Side-chain replacements in an antibody against a Pseudomonas DUF3757 protein

The surface this antibody Fv covered, on a DUF3757 domain-containing protein from Pseudomonas, was made of strands and their connecting loops. It offered an acidic turn beside a phenylalanine, some hydrophobic strand faces and a small loop rich in hydroxyl groups. All structures and effects described here were inferred by computation, and none was measured.

Target sequence: MRVLSTALLALFMSGTALAATCPEPKDIKEASTQSTEDGFSGYHYTSADGKWKGFAPNADDKGTKEVQLASLKFVNSQEGSTSTICRYTDAKGGGLSLSSKK

Starting design: VH: QVQLVQSGAEVKKPGASVKVSCKASGYDFPLSYMNWVRQAPRQGLEWMGMIIVEYNLTRYAQKFKDRVTMTRDTSTSTVYMELSSLRSEDTAVYYCARPKSDRPDYDDDDYWGQGTLVTVSS VL: DIVMTQTPLSLSVTPGQPASISCRSSESLLDINGYTVLYWYLHKPGQPPQLLIYLVSNRASGVPDRFSGSGSGTDFTLKISRVEAEDVGVYYCMQKDKKPFTFGGGTKVEIK

The two are predicted to dock like this:
């Protein structure tokens, strides 16, 4: 008989205590067009519920996307003082970080 | 409240290096987009470069590209700017600055460190 | 690099009178999102720089309404409707459209 606490069951996207609060990769959407964040070109990402937001600068000067959503996997989360940060990587090592205000 | 506390004033000889620290508090350090700006005596403000802390991604002004390195230490919530091969022209007050909003599309306000005077003299 | 040219280099203003500062960019500051990425800063003696105006015409938090920005294309203006003693310092325009981000040369404002 294997029993985990109800709080721990909510987390199992990647084995962290807060994994269930982070959006599943399938629920992350990429903006249809490039944007700019502090002078970096890249794409915005949002969760389907709109609570999580992030930006991934392009991988190169030619506009190559950093992130391939189809292979995205949850890595970890971090509780900050004002936000929770959710981290993801794709199969080629591309990184995405999303945050939401507490 | 957000605070950016920079390291103290430094006196260096030409050819040396200086490493200025900017310790952040009052916000989630990985969400920092940290800029470095300097002002030489009787001169205007000059942008040196920036770092996206979460991704450890830097961009430097071409003028400084071969001499500047920006780094961070997530365990101490500190960003560093190191300038090598110092010249007398590098005498300036160096500031770290970040947008008020975490990961904003466009800055609508900002926070600045108190400034660090670096004096380069023979 | 985008060159930002400010005029005048200095102003000496009687308290309560208006002031106007011009900034010209060497190229358009319109980014791919349709925003004109032009900022105004004040650098008061003994303090770090302070953001006054973002995206041409928006006042940063806590900035009095006597400060206003305007402009389009490559020509921009900061106006102070009534200069006060606390407004003394050097004013800079700045572009954040293309790296390296660049400041204008500054306009020193003094009280007569």
């Amino acid at each position: 008989m294997r029993v985990l606490s109800t709080a721990l069951l909510a987390l199992f996207m990647s084995g962290t205590a807060l994994a269930a609060t982070c959006p599943e990769p399938k629920d992350i959407k990429e903006a249809s067009t490039q944007s700019t964040e502090d002078g970096f070109s890249g794409y915005h990402y949002t969760s389907a519920d709109g609570k999580w937001k992030g930006f991934a600068p392009n991988a190169d000067d030619k506009g190559t996307k950093e992130v391939q959503l189809a292979s995205l996997k949850f890595v970890n989360s971090q509780e900050g003082s004002t936000s929770t940060i959710c981290r993801y990587t794709d199969a080629k090592g591309g990184g995405l970080s999303l945050s939401s205000k507490k | 409240q957000v605070q950016l506390v920079q390291s103290g004033a430094e006196v260096k000889k030409p050819g040396a290096s200086v490493k200025v620290s900017c310790k952040a508090s009052g916000y989630d350090f990985p969400l920092s987009y940290m800029n470095w700006v300097r002002q030489a005596p009787r001169q205007g403000l000059e942008w040196m470069g920036m770092i996206i802390v979460e991704y450890n991604l830097t961009r430097y002004a071409q003028k400084f590209k071969d001499r500047v390195t920006m780094t961070r230490d997530t365990s101490t919530s500190t960003v560093y700017m190191e300038l090598s091969s110092l010249r007398s022209e590098d005498t300036a007050v160096y500031y770290c600055a970040r947008p008020k909003s975490d990961r904003p599309d466009y800055d609508d306000d900002d926070y600045w460190g108190q400034g660090t005077l670096v004096t380069v003299s023979s | 690099d985008i060159v930002m040219t400010q005029t005048p280099l200095s102003l000496s203003v009687t308290p309560g009178q208006p002031a106007s500062i011009s900034c010209r960019s060497s190229e358009s500051l319109l980014d791919i999102n349709g925003y004109t990425v032009l900022y105004w800063y004040l650098h008061k003696p003994g303090q770090p720089p302070q953001l006054l105006i973002y995206l041409v015409s928006n006042r940063a938090s806590g900035v009095p309404d006597r400060f206003s920005g305007s402009g389009s294309g490559t020509d921009f203006t900061l106006k102070i409707s009534r200069v006060e003693a606390e407004d003394v310092g050097v004013y800079y325009c700045m572009q954040k459209d293309k790296k390296p981000f660049t400041f204008g040369g500054g306009t020193k404002v003094e009280i007569k």

Numbering ran sequentially along each chain, with the antibody's residues marked heavy or light. At the start, heavy CDR1 reached the target's S81 loop, heavy CDR2 stretched from target F40 to R87, and both CDR3 loops approached target E37 and D38. Each round began from the running best.

Round one, light I32Y, was expected to hurt badly. The isoleucine had only grazed target T36, and with tyrosine the antibody could not be placed reliably. The ring may have been too bulky, but there were no trustworthy contacts to confirm it.

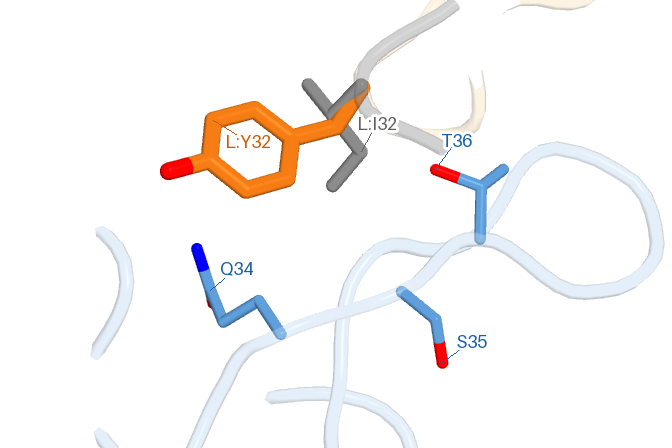
Light I32Y is shown with the old side chain in gray, the new one in orange and target Q34, S35 and T36 in blue. Here and below, any dashes link polar atoms that lie close in one sampled model; some don't hold up in repeat predictions, and the text doesn't count them.

Round two brought heavy Y55N + light K96Y, which was expected to help and became the running best. Heavy Y55 had hydrogen-bonded to the backbone of target F55 and S97, whereas asparagine merely brushed target P57. Light 96 traded a salt bridge with target D38 for a hydrogen bond and packing. Elsewhere, heavy D105 no longer sat near the like charge of target E37. Neither replacement could take the credit alone.

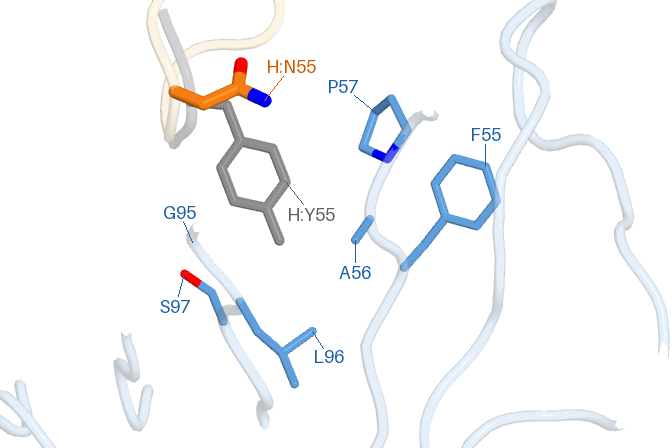
Heavy Y55N is shown with target F55, P57 and S97.

In round three, heavy Y33H + D102Y was expected to hurt severely. Heavy Y33 had hydrogen-bonded to target E37 and lain against E37, D38 and F40, while histidine engaged only D38. The backbone hydrogen bond from heavy 102 moved from target D38 to T36. A looser hold on target E37 was a plausible cause.

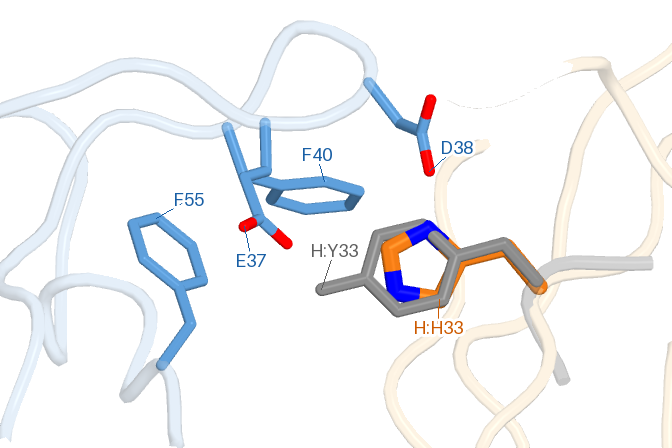
Heavy Y33H appears beside target E37, D38 and F40.

Round four tried heavy D102H alone, and this too was expected to hurt a great deal. Histidine kept the bond to the target's D38 backbone and removed a like-charge pairing, which might have seemed useful. However, it no longer rested on target E37, and hydrogen bonds from heavy Y106 to target H44 and from light N33 to target T36 disappeared. The aspartate may have helped position the surrounding loops.

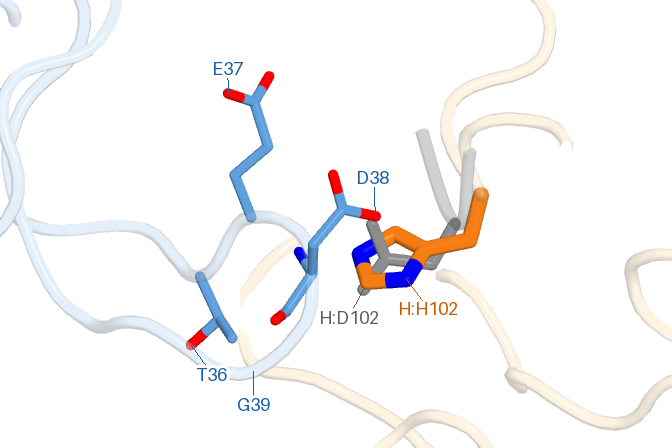
Heavy D102H is shown with target T36 through G39.

Heavy Y27N + Y33K, in round five, was expected to hurt. Heavy 27 went from skimming target S81 to bonding with the E79 backbone, and heavy K33 formed salt bridges with target E37 and D38. Against that, the ring's packing on target E37 and F40 was gone, and heavy D28 lost its bonds to the backbone of target S81 and T82. Matching charges apparently did not cover those losses.

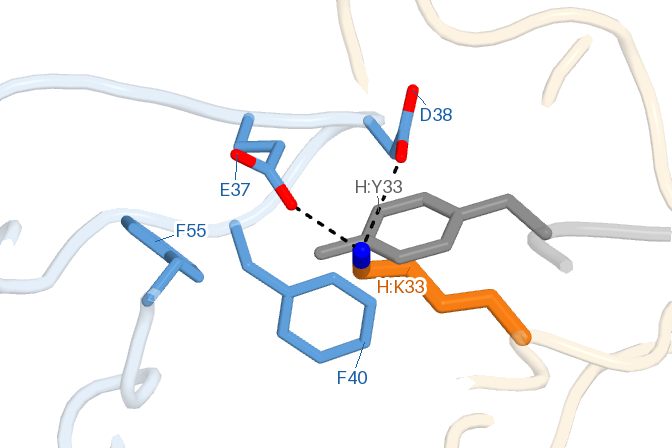
Heavy Y33K appears with target E37, D38 and F40.

Round six paired heavy I52W + light I32L and was expected to hurt greatly. Heavy I52 had rested on target F40, and tryptophan also reached target R2, F55 and P57. Light L32 kept target T36 but lost S35. The antibody shifted and heavy D28 let go of target T82, suggesting that added contact in one place cost the fit in another.

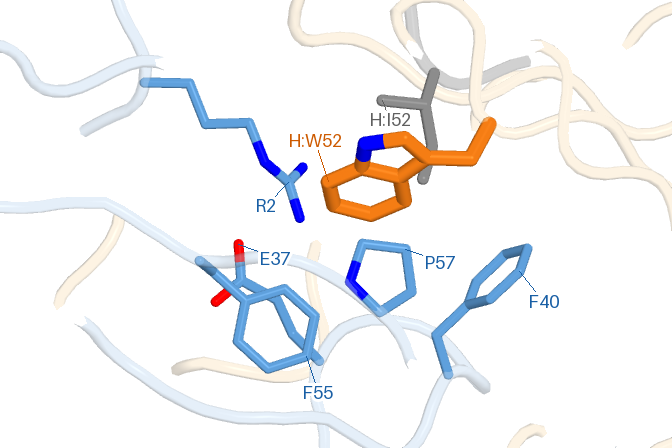
Heavy I52W is shown among target R2, F40, F55 and P57.

For round seven the replacement was heavy L31F, expected to hurt badly. Leucine had sat against target I85, and phenylalanine spread onto S97, L98 and S99 as well. Meanwhile, heavy D28 lost packing with target T82 and S83, as did heavy E54 with target R87. The larger ring probably unsettled these polar neighbours.

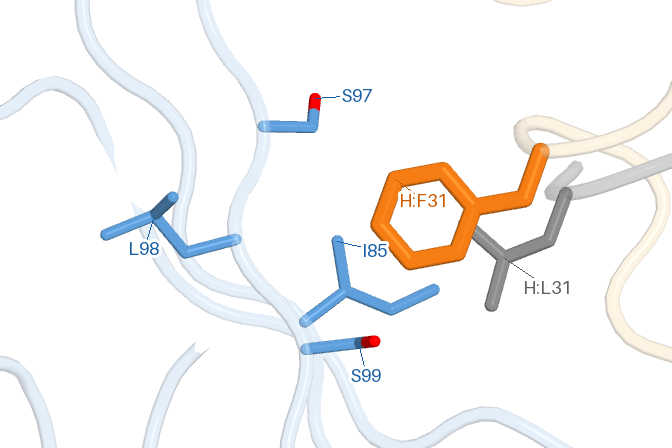
Heavy L31F appears with target I85, S97, L98 and S99.

Round eight, heavy Y106V, was expected to hurt. Tyrosine had lain against target E37 and hydrogen-bonded to E37 and H44. Valine, short and lacking a hydroxyl, found no lasting contact, and heavy Y33 also lost its packing on target E37. Reach and hydrogen bonding both seemed to matter here.

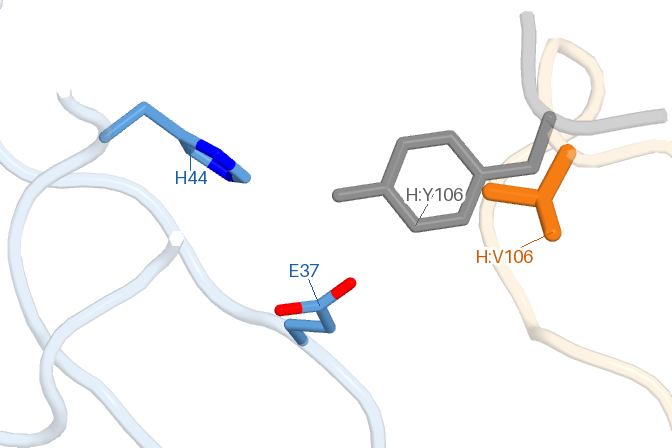
Heavy Y106V is shown with target E37 and H44.

In round nine came heavy Y106D + light Y96K, a pair expected to hurt severely. Aspartate gave up the tyrosine's bonds and only skimmed target M1 and R2, perhaps because an acid was a poor partner for target E37. Light K96 restored the salt bridge with target D38, while light CDR1 lost contacts with target T36. The damage could not be apportioned between the replacements.

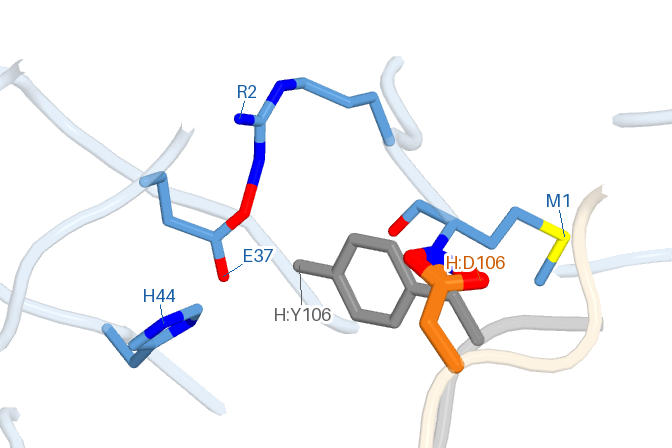
Heavy Y106D appears with target M1, R2, E37 and H44.

Heavy D28L + E54W followed in round ten and was expected to hurt a great deal. Heavy D28 had hydrogen-bonded along target S81 to S83, and heavy E54 had formed a salt bridge with target R87 and a hydrogen bond with S97. In a shifted pose, leucine lay on target Q78 and I85, and tryptophan on G95. Hydrophobic contact appeared to be a poor substitute for those polar interactions.

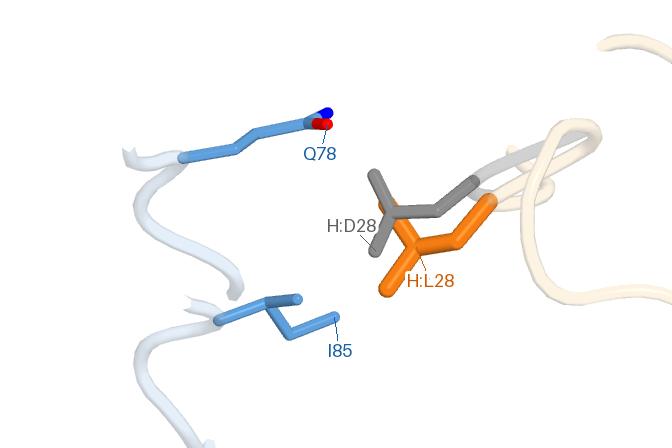
Heavy D28L is shown with target Q78 and I85, the old binder laid onto the new pose.

Round eleven combined heavy R59E + D102I and was expected to hurt badly. The arginine had leaned on target F40, and the aspartate had engaged target E37 and the D38 backbone. No dependable placement emerged for this variant, so its contacts could not explain the result.

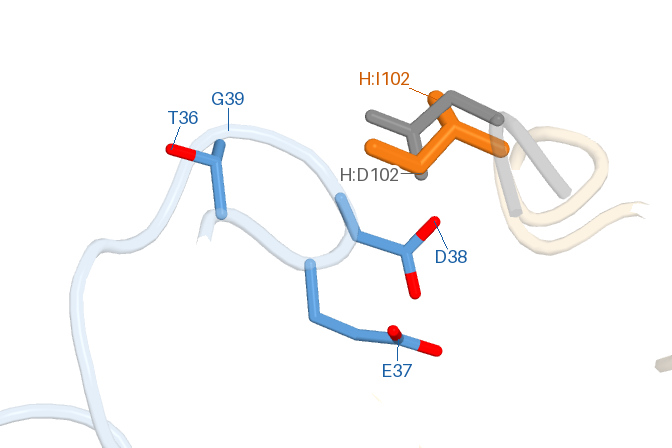
Heavy D102I appears beside target T36 through G39.

Heavy R103N, the replacement in round twelve, was expected to hurt. Arginine had spanned target E37 and H44, hydrogen-bonding to the histidine, whereas asparagine held only E37. The antibody moved, and heavy CDR1 gained some backbone bonds while heavy D28 lost contacts with target T82 and S83. The shorter side chain seemed unable to bridge the same gap.

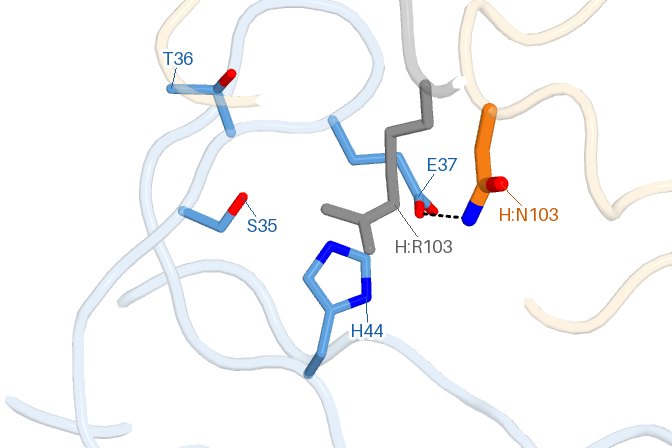
Heavy R103N is shown with target S35, T36, E37 and H44.

Round thirteen tried light K99H, which was expected to help and was carried into the running best. Lysine had bonded to the target's G39 backbone and touched F40. Histidine bonded to the D38 backbone instead and lay against both G39 and F40, so a compact polar ring may have fitted this turn better. Elsewhere, light F101 gained contact with target D38 and heavy D105 formed a salt bridge with target K53, although heavy Y106 lost its bond to target H44.

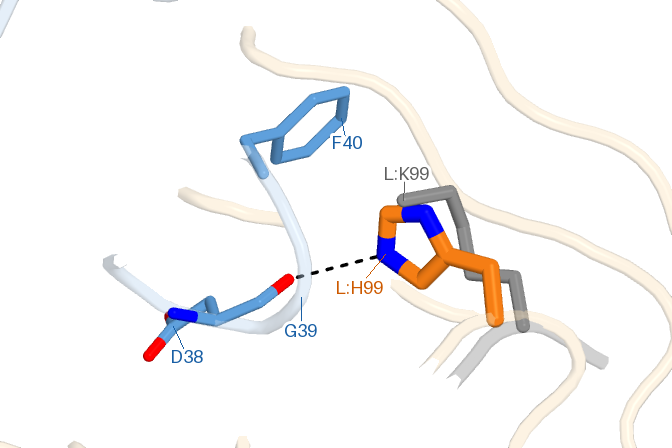
Light K99H appears with target D38, G39 and F40.

In round fourteen, heavy N55Y + light Y96K was expected to help, giving a new running best. Heavy Y55 regained its bonds to the backbone of target F55 and S97 and settled against L4, P57, L96 and S97. Light 96 exchanged packing on target D38 for a salt bridge, the pose shifted, and heavy R103 formed a salt bridge with target E37. This reversed round two, yet each direction had been favored in its turn. Light H99 may have altered the preference, but the contacts did not settle the matter.

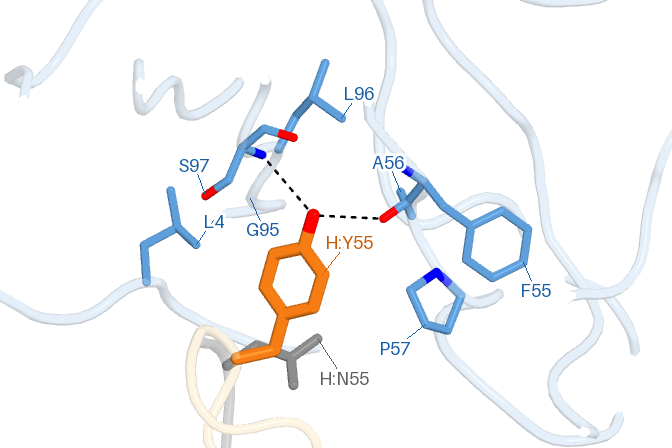
Heavy N55Y is shown among target L4, F55, P57, L96 and S97.

Round fifteen, heavy Y27T, was expected to make little difference, and the running best stayed as it was. Both side chains only grazed target S81, consistent with a position at the rim of the interface.

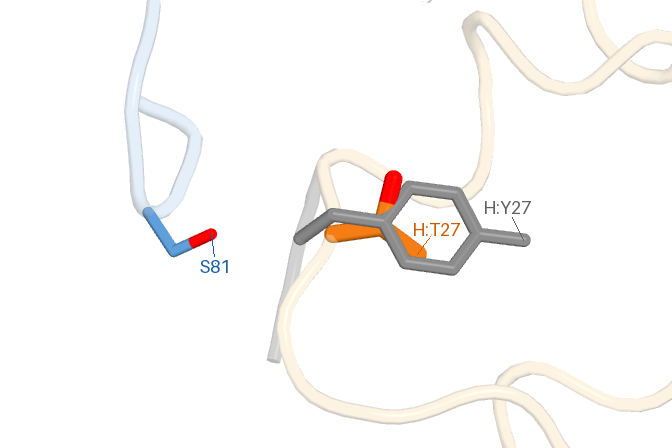
Heavy Y27T appears beside target S81.

The best design overall was the one from round fourteen: VH: QVQLVQSGAEVKKPGASVKVSCKASGYDFPLSYMNWVRQAPRQGLEWMGMIIVEYNLTRYAQKFKDRVTMTRDTSTSTVYMELSSLRSEDTAVYYCARPKSDRPDYDDDDYWGQGTLVTVSS VL: DIVMTQTPLSLSVTPGQPASISCRSSESLLDINGYTVLYWYLHKPGQPPQLLIYLVSNRASGVPDRFSGSGSGTDFTLKISRVEAEDVGVYYCMQKDKHPFTFGGGTKVEIK

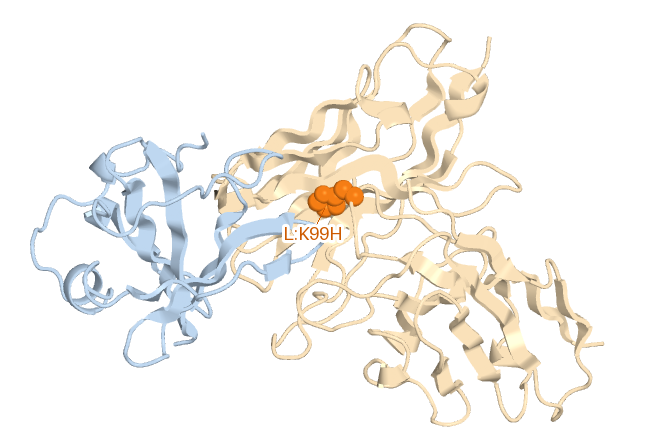
The whole final complex is shown with the target in pale blue, the binder in pale orange and light H99, the side chain differing from the start, as orange spheres.

Because rounds two and fourteen cancelled, this design differed from the start only by light K99H, which in that direct comparison was expected to help greatly.

The predictions favored a binder that surrounded the target's acidic turn with hydrogen bonds and close packing. That meant tyrosines at heavy 33 and 106 and a long, basic arginine at heavy 103 for target E37, with histidine at light 99 against target D38 to F40. Heavy 102 did best as aspartate despite its acidic surroundings. Alongside light H99, heavy Y55 and light K96 were preferred as a pair. Farther out, the favored design kept acids at heavy 28 for the target's S81 loop and at heavy 54 for target R87, though these were only replaced together.

The predictions also favored modest aliphatic side chains at heavy 31, heavy 52 and light 32, facing target I85, F40 and T36 respectively. They argued against large rings at those positions, against shortening the heavy CDR3 side chains that reached target E37 and H44, and against choosing a replacement on charge alone.